Scientist: The target is a DNA polymerase beta domain protein region from Thermoprotei. Its site is mostly helical, bordered by loops and a strand, and the binder is an antibody Fv.

Target sequence: MVDSRLKLLREWKKVVQVFASIVKMLYPESEVYLFGGAAEKRLTVLSDIDVMVVLRERVTPEKRVEVIARIWETLEKAGIPPYYPLEIHVVDPKTLEEYKRRGAKLIKLA

Starting binder: VH: EVQLQESGTELVKPGASVKISCKASGYTSDLSLNHWVKQRPEQGLEWIGYINPYYGTIKYNEKFKVKATLTADQSSSTAYMQLNSLTSEDSAVYFCKRETVSWNFVEYWGQGTTLTVSS VL: DIELTQSPSSLSASLGGKVTITCKASQDDIAVFGWYQHKPGKGPRLLIHYTDELQPGIPSRFRGSGSGRDYSFSISNLEGGDIATYYCLQLYLPTTFGGGTKLEIK

Here is the predicted structure of the unmutated complex.
């Protein structure tokens, strides 16, 4: 319900730190960013928390699915509920440059 | 509650190597990052790196990549840091820190290991 | 690397007083900024995480604030147990620390 989702969103800084720590643990050579509404301080009750993992290699659809699944499995081990409104974007450096070119605000987490 | 016990104070000669240990009691989490931090009076605190033996992950601060080697023995809940080719610049207090990655952030620190490198 | 410029390097204050320590970062938008207390013979102790969130068990007379590049930390109603060195830190890699502030109480 709306009240439950608002409570989850109040804890988003903790979730983002857990996410960044997990990505560093699983993919130490990656870069990790916060972007979207959280980075721009515009969260609403309908918002997802947008986070980005930048791998140093080409990201195929199969690789993206594998990485996201592995990260979520580990997030659940850390106590993050699977319904938490976290949207994980797995990209390569070329795609990161497109986000920068379009003026997205990116906060580097790791 | 987790407690971290480091090996004792070391006095060593230049050019030698030393291996510092950090043993956890009460440890139970696979989602722990075992960090090492260097403290010198004029240089403050410097992060050296971390190890997670369950996932096989090691990350070094580039400044320490040649100087330090991190290992761990999961069965004894002990993390190790070896420092090579010691010089007077390596004289410092070395802390281990364990960060447990969870919904509720928790970290623990060792008491520090004093290393003195002198002729 | 993100540099943290902490000031002052030392403070002397009276019991029951208030002190303020500042930390300036070399870049903006640090999401994971905190403050440690360190006493000789013990490991550092995290007091404040996420700029202004007290860790469990830390009394409210400790306070953090800041945004952008400018962060501050204060202790009100100083007690003898507050004698320590205090450090700011940021957790982006490589993790970096301020130079520290040694607090003495007269």

Colleague: All structures and outcomes here are predictions, with no measurements behind them. H: and L: mark the binder's heavy and light chains, each numbered sequentially; unprefixed residues are the target's.

Scientist: How does H:p.Trp103Phe, in CDR-H3, affect the favourability of binding?

Colleague: It is predicted to be about unaffected. Tryptophan lies against Glu11, Val15, Gly79, Ile80, Pro81 and Tyr84. The smaller phenylalanine gives up Gly79, Pro81 and Tyr84 but adds Lys14 and keeps a backbone hydrogen bond to Ala78, which may suffice. The starting design remains the running best.

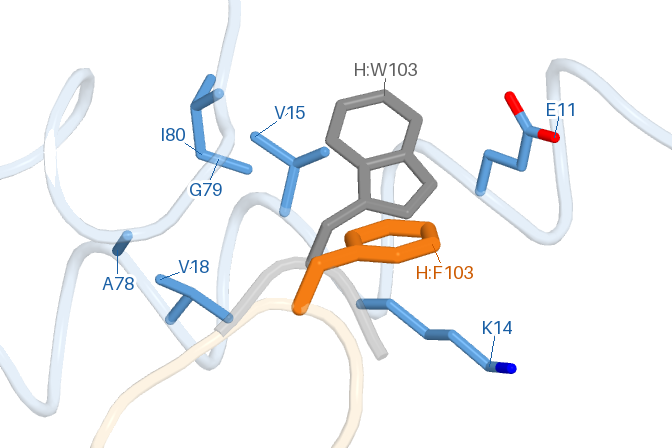
H:p.Trp103Phe near Val15, Ala78 and Ile80, with the old side chain gray, the new one orange and target residues blue. These views use one predicted model apiece and draw its polar contacts as dashes; some don't hold up in repeat predictions, and the text doesn't count them.

Scientist: Does H:p.Asn52Pro, in CDR-H2, reduce affinity?

Colleague: No, predicted affinity increases, making this the running best. Asparagine rests on Met25, whereas proline only grazes it. Other Met25 contacts also fade, while H:Leu31 gains Thr74 and H:Phe105 gains Gln17. Proline restricts the backbone, so it may hold the loop in a useful shape.

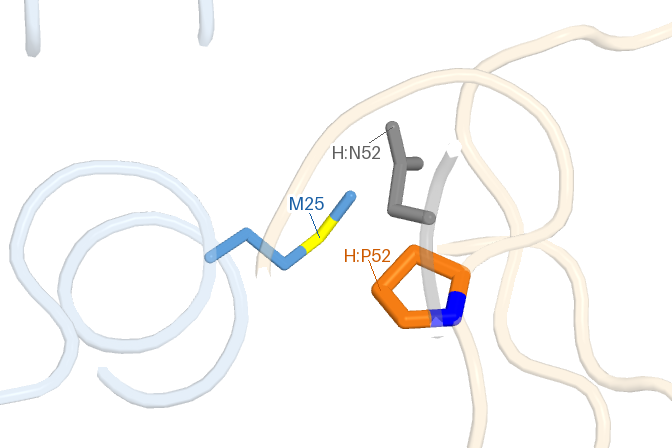
H:p.Asn52Pro beside Met25.

Scientist: Is H:p.Thr57Ser + H:p.Trp103Pro better, worse or a tie?

Colleague: Far worse, by prediction. Threonine touches Pro28 and tryptophan covers the patch around Ile80, but the mutant cannot be placed reliably. Proline could distort CDR-H3, though the two mutations aren't separated.

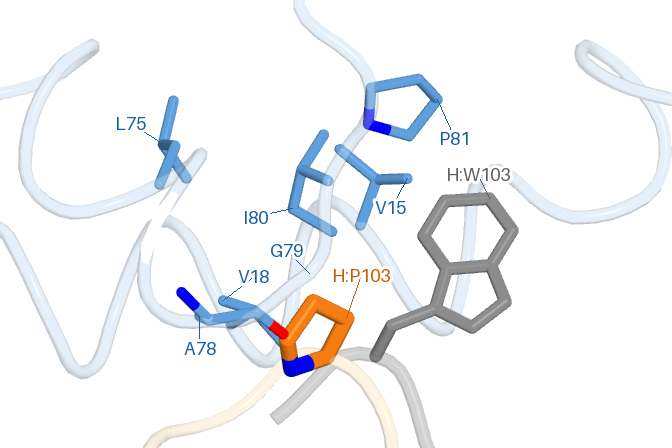
H:p.Trp103Pro overlaid on the earlier pose, near Val15, Ala78 and Ile80.

Scientist: How does H:p.Trp103Phe change affinity now that H:Pro52 is present?

Colleague: It probably lowers it sharply. Phenylalanine again trades Pro81 and Tyr84 for Lys14, and this time H:Leu31 loses Met25 and H:Phe105 loses Gln17. The local contacts resemble the earlier tie, so the background seems to matter.

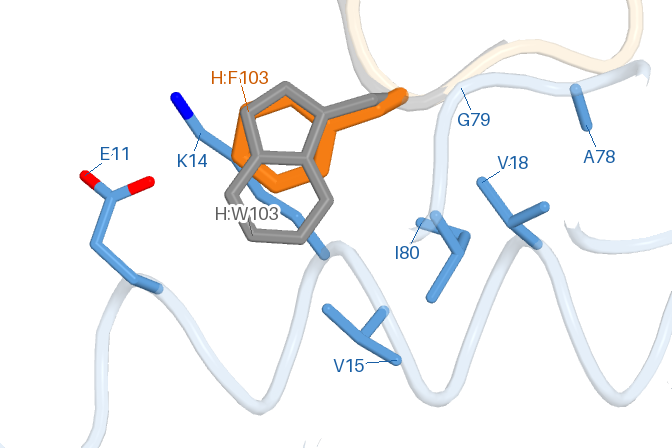
H:p.Trp103Phe near Lys14, Val15 and Ile80.

Scientist: Does H:p.Leu33Pro, in CDR-H1, enhance binding?

Colleague: No, predicted binding falls steeply. Leucine sits against Met25; with proline, no dependable pose emerges. Proline lacks a backbone NH and may disturb the local fold.

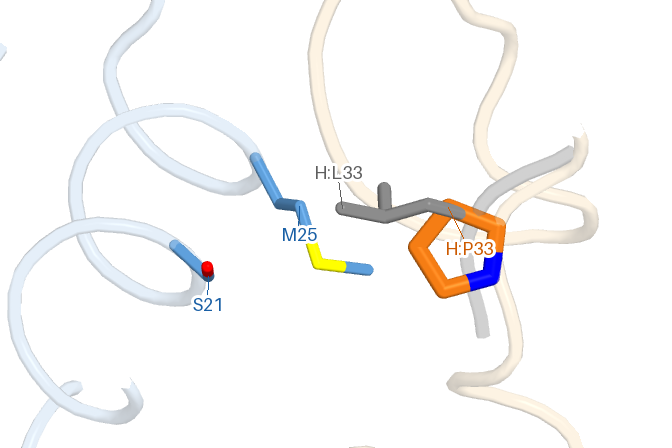
H:p.Leu33Pro overlaid on the earlier pose, near Ser21 and Met25.

Scientist: What does H:p.Leu33Ile do to the favourability of binding?

Colleague: Very little, in the model. Isoleucine keeps the Met25 contact, suggesting that either aliphatic shape suits this greasy side chain. Leucine stays.

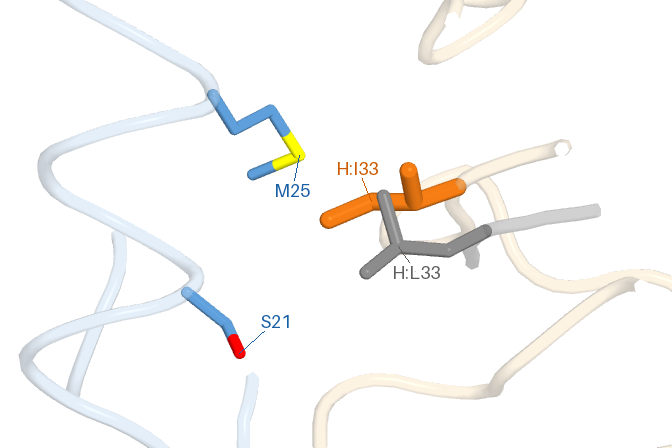
H:p.Leu33Ile beside Ser21 and Met25.

Scientist: Does L:p.Glu53Arg, in CDR-L2, reduce affinity?

Colleague: Yes, predicted affinity drops greatly. Glutamate only brushes Lys14. Arginine forms a salt bridge with Glu11 but brings positive charge close to Lys14. The pose shifts, and heavy-chain contacts with Gln17, Met25 and Pro81 go. Repulsion and displacement plausibly outweigh the new bridge.

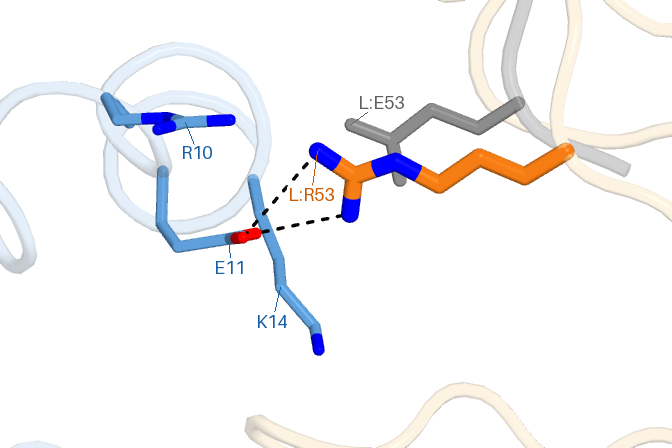
L:p.Glu53Arg near Arg10, Glu11 and Lys14.

Scientist: How would you tag H:p.Trp103Tyr + H:p.Phe105Tyr?

Colleague: Worse, as predicted. H:Tyr103 gains a hydrogen bond to Glu11 but misses Pro81 and Tyr84, while H:Tyr105 meets Gln17 as phenylalanine does. The added polarity may not repay the lost packing, but neither mutation is isolated.

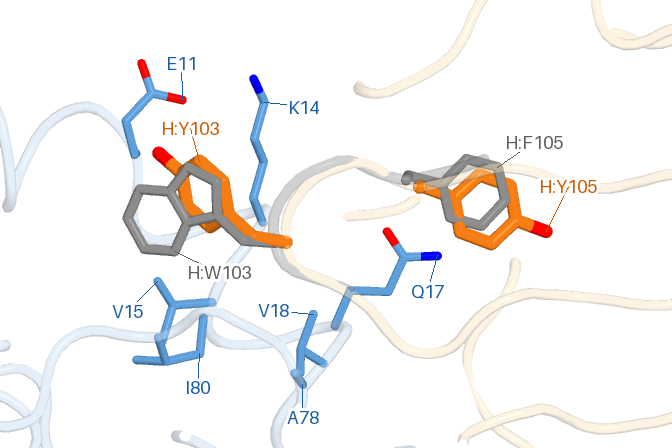
H:p.Trp103Tyr + H:p.Phe105Tyr near Glu11, Gln17 and Ile80.

Scientist: How does H:p.Pro52Leu + L:p.Gln27Ala change affinity?

Colleague: It probably lowers it a great deal, and the pose becomes uncertain. Both original residues have only glancing contacts, proline with Met25 and glutamine, in CDR-L1, with Ile107 and Lys108. Loop shape could matter more than contact here, though either mutation might be responsible.

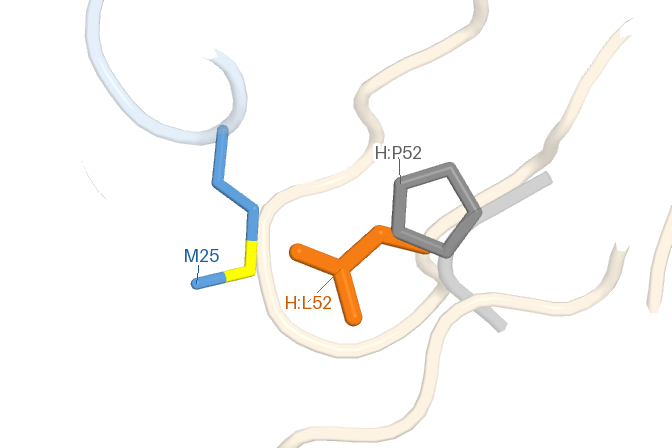
H:p.Pro52Leu beside Met25.

Scientist: Does H:p.Ser102Arg, in CDR-H3, enhance binding?

Colleague: No, it is expected to weaken it severely. Both residues just skim Val18 and Ala78, and H:Leu31 loses Met25. The contacts hardly explain so large a drop; a long, charged side chain may fit this nonpolar spot poorly.

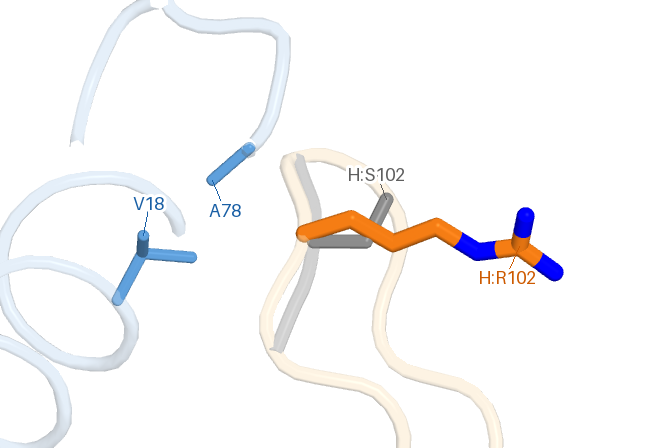
H:p.Ser102Arg near Val18 and Ala78.

Scientist: How does L:p.Tyr92Arg + L:p.Leu93Phe, in CDR-L3, affect the favourability of binding?

Colleague: It goes far down in the prediction. Tyrosine rests on Leu109 and leucine on Lys24. Arginine merely grazes the like-charged Lys108, and phenylalanine finds no lasting partner. Losing both footholds probably contributes.

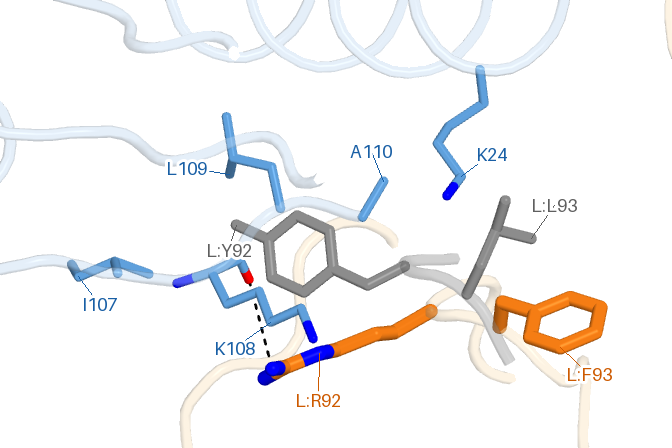
L:p.Tyr92Arg + L:p.Leu93Phe near Lys24, Lys108 and Leu109.

Scientist: Does H:p.Thr57Asn + L:p.Val32Phe reduce affinity?

Colleague: No, computed affinity increases, and both mutations enter the running best. In CDR-H2, asparagine keeps threonine's Pro28 contact and adds a hydrogen bond to the Met25 backbone. In CDR-L1, valine reaches only Gln17, whereas phenylalanine also covers Val16 and Leu109, spanning helix and strand. Either or both could account for the gain.

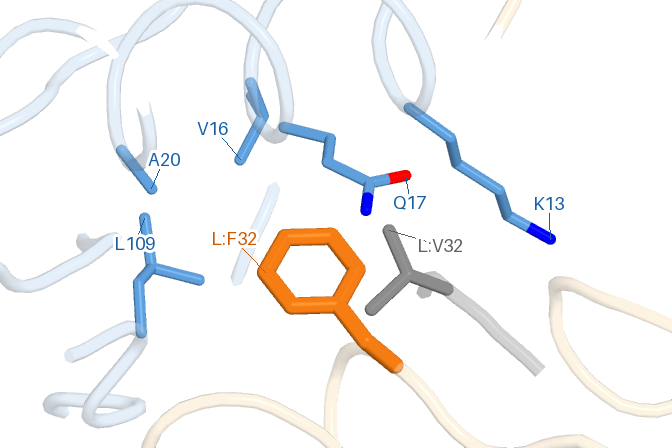
L:p.Val32Phe near Val16, Gln17 and Leu109.

Scientist: Better, worse or tie for H:p.Asn57Ser + H:p.Trp103Asn?

Colleague: A predicted tie, so neither is kept. Serine retains Pro28 but loses the Met25 hydrogen bond. H:Asn103 gives up tryptophan's broad packing and makes just a backbone hydrogen bond to Ala78. The contacts don't explain this tolerance, but a large ring at H:103 is apparently not always needed.

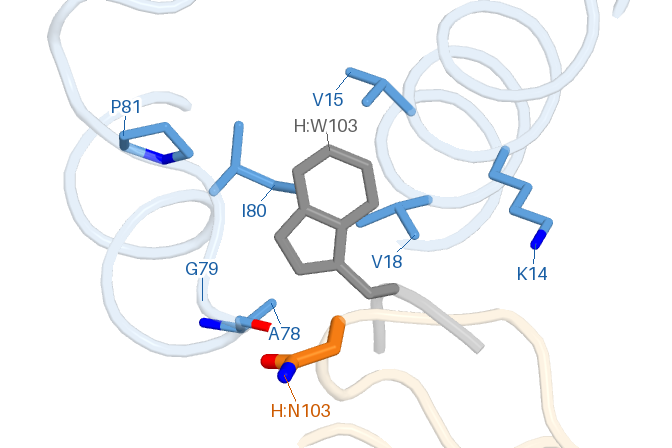
H:p.Trp103Asn near Val15, Ala78 and Ile80.

Scientist: How does L:p.Tyr50Asp, in CDR-L2, change affinity?

Colleague: It probably lowers it. Tyrosine lies along Lys13, Lys14 and Gln17 and hydrogen-bonds to Gln17. Aspartate scarcely reaches Lys13, and L:His49 loses its own Gln17 bond. At this position, a ring covering the lysines seems more useful than a short opposite charge.

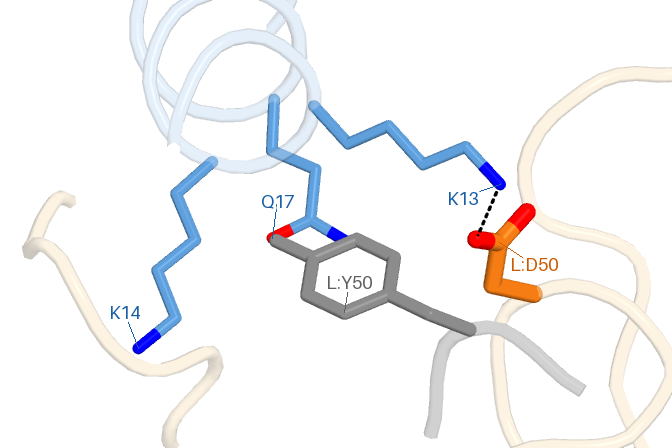
L:p.Tyr50Asp near Lys13, Lys14 and Gln17.

Scientist: Does L:p.Ala31Ile, in CDR-L1, enhance binding?

Colleague: Yes, in the prediction, and it becomes the running best. Alanine hardly reaches Ile107 and Leu109 on the strand, while isoleucine nestles against both, probably burying more nonpolar surface. H:Asp30 also gains a salt bridge to Lys77.

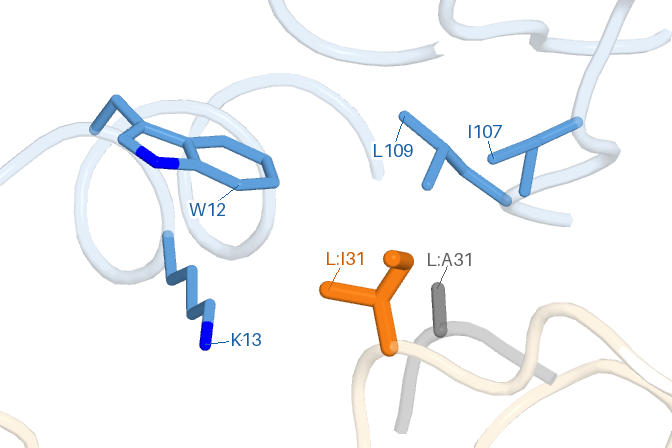
L:p.Ala31Ile beside Ile107 and Leu109.

Scientist: How does H:p.Tyr55Ile, in CDR-H2, affect the favourability of binding?

Colleague: It is essentially unaffected in the model, so tyrosine stays. The ring contacts Met25 and Leu26, while isoleucine only brushes Met25 and Lys77. A new backbone-to-backbone hydrogen bond between H:Asn57 and Met25 may compensate.

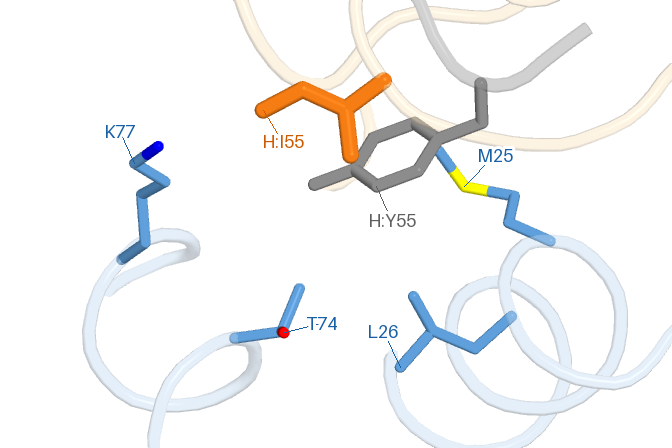
H:p.Tyr55Ile near Met25, Leu26 and Lys77.

Scientist: Does H:p.Asn57Glu reduce affinity?

Colleague: No, predicted affinity holds steady, and asparagine stays. Glutamate still touches Pro28 and bonds to the Met25 backbone, now through its own backbone. That bond needs no particular side chain, which may explain the tolerance.

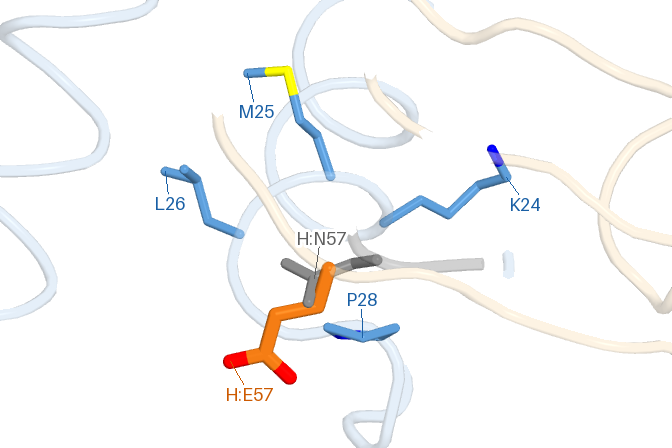
H:p.Asn57Glu near Met25 and Pro28.

Scientist: Which tag fits L:p.Asp29Lys + L:p.Tyr92Ser?

Colleague: Worse, by prediction. Lysine keeps aspartate's Ile107 contact but forfeits the salt bridge to Lys105. Tyrosine by now hydrogen-bonds to Gln17 and Ser21 and rests on Ala110; serine manages only a bond to the Lys108 backbone. Either loss could matter.

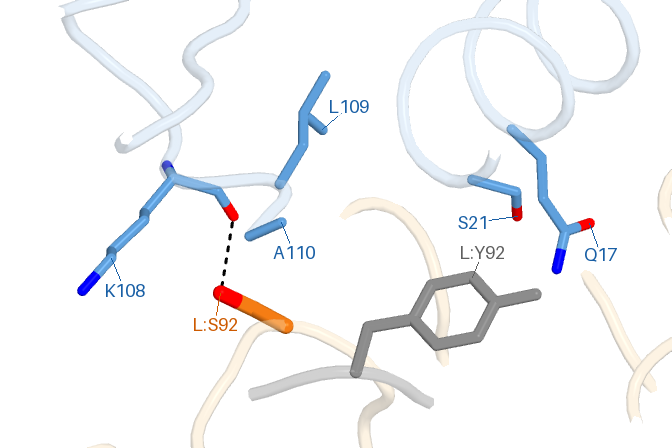
L:p.Tyr92Ser near Gln17, Ser21 and Lys108.

Scientist: Which design comes out best overall?

Colleague: The one carrying H:p.Asn52Pro + H:p.Thr57Asn + L:p.Ala31Ile + L:p.Val32Phe. It is predicted to bind far better than the start, with a confidently modelled interface.

Final binder: VH: EVQLQESGTELVKPGASVKISCKASGYTSDLSLNHWVKQRPEQGLEWIGYIPPYYGNIKYNEKFKVKATLTADQSSSTAYMQLNSLTSEDSAVYFCKRETVSWNFVEYWGQGTTLTVSS VL: DIELTQSPSSLSASLGGKVTITCKASQDDIIFFGWYQHKPGKGPRLLIHYTDELQPGIPSRFRGSGSGRDYSFSISNLEGGDIATYYCLQLYLPTTFGGGTKLEIK

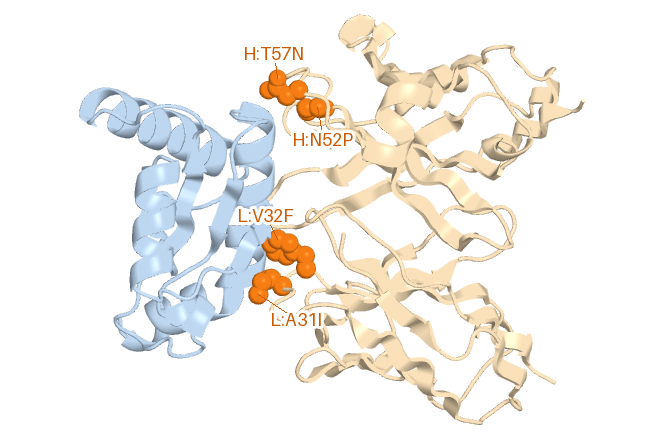
The whole final complex, with the target pale blue, the binder pale orange and the side chains that differ from the start as orange spheres.

Scientist: So what does this target want from a binder?

Colleague: The predictions favor broad nonpolar packing with well-placed polar partners. Around Met25, that means leucine at H:31, leucine or isoleucine at H:33, valine at H:101 and proline at H:52. On the light chain, L:Ile31 and L:Phe32 cover Ile107, Leu109 and Val16. L:His49, L:Tyr50 and L:Tyr92 hydrogen-bond to Gln17, while H:Asp30 and L:Asp29 pair with Lys77 and Lys105. Tryptophan is the safest choice at H:103, against Val15, Ile80 and Pro81, although its importance varies with the background. H:55 and H:57 allow some variety.

The predictions argue against proline at H:33, arginine at H:102 or L:53, and aspartate at L:50. Paired mutations also suggest caution with proline at H:103 and with replacing L:Tyr92. A new salt bridge or hydrogen bond is no assurance of a better prediction when packing is lost with it.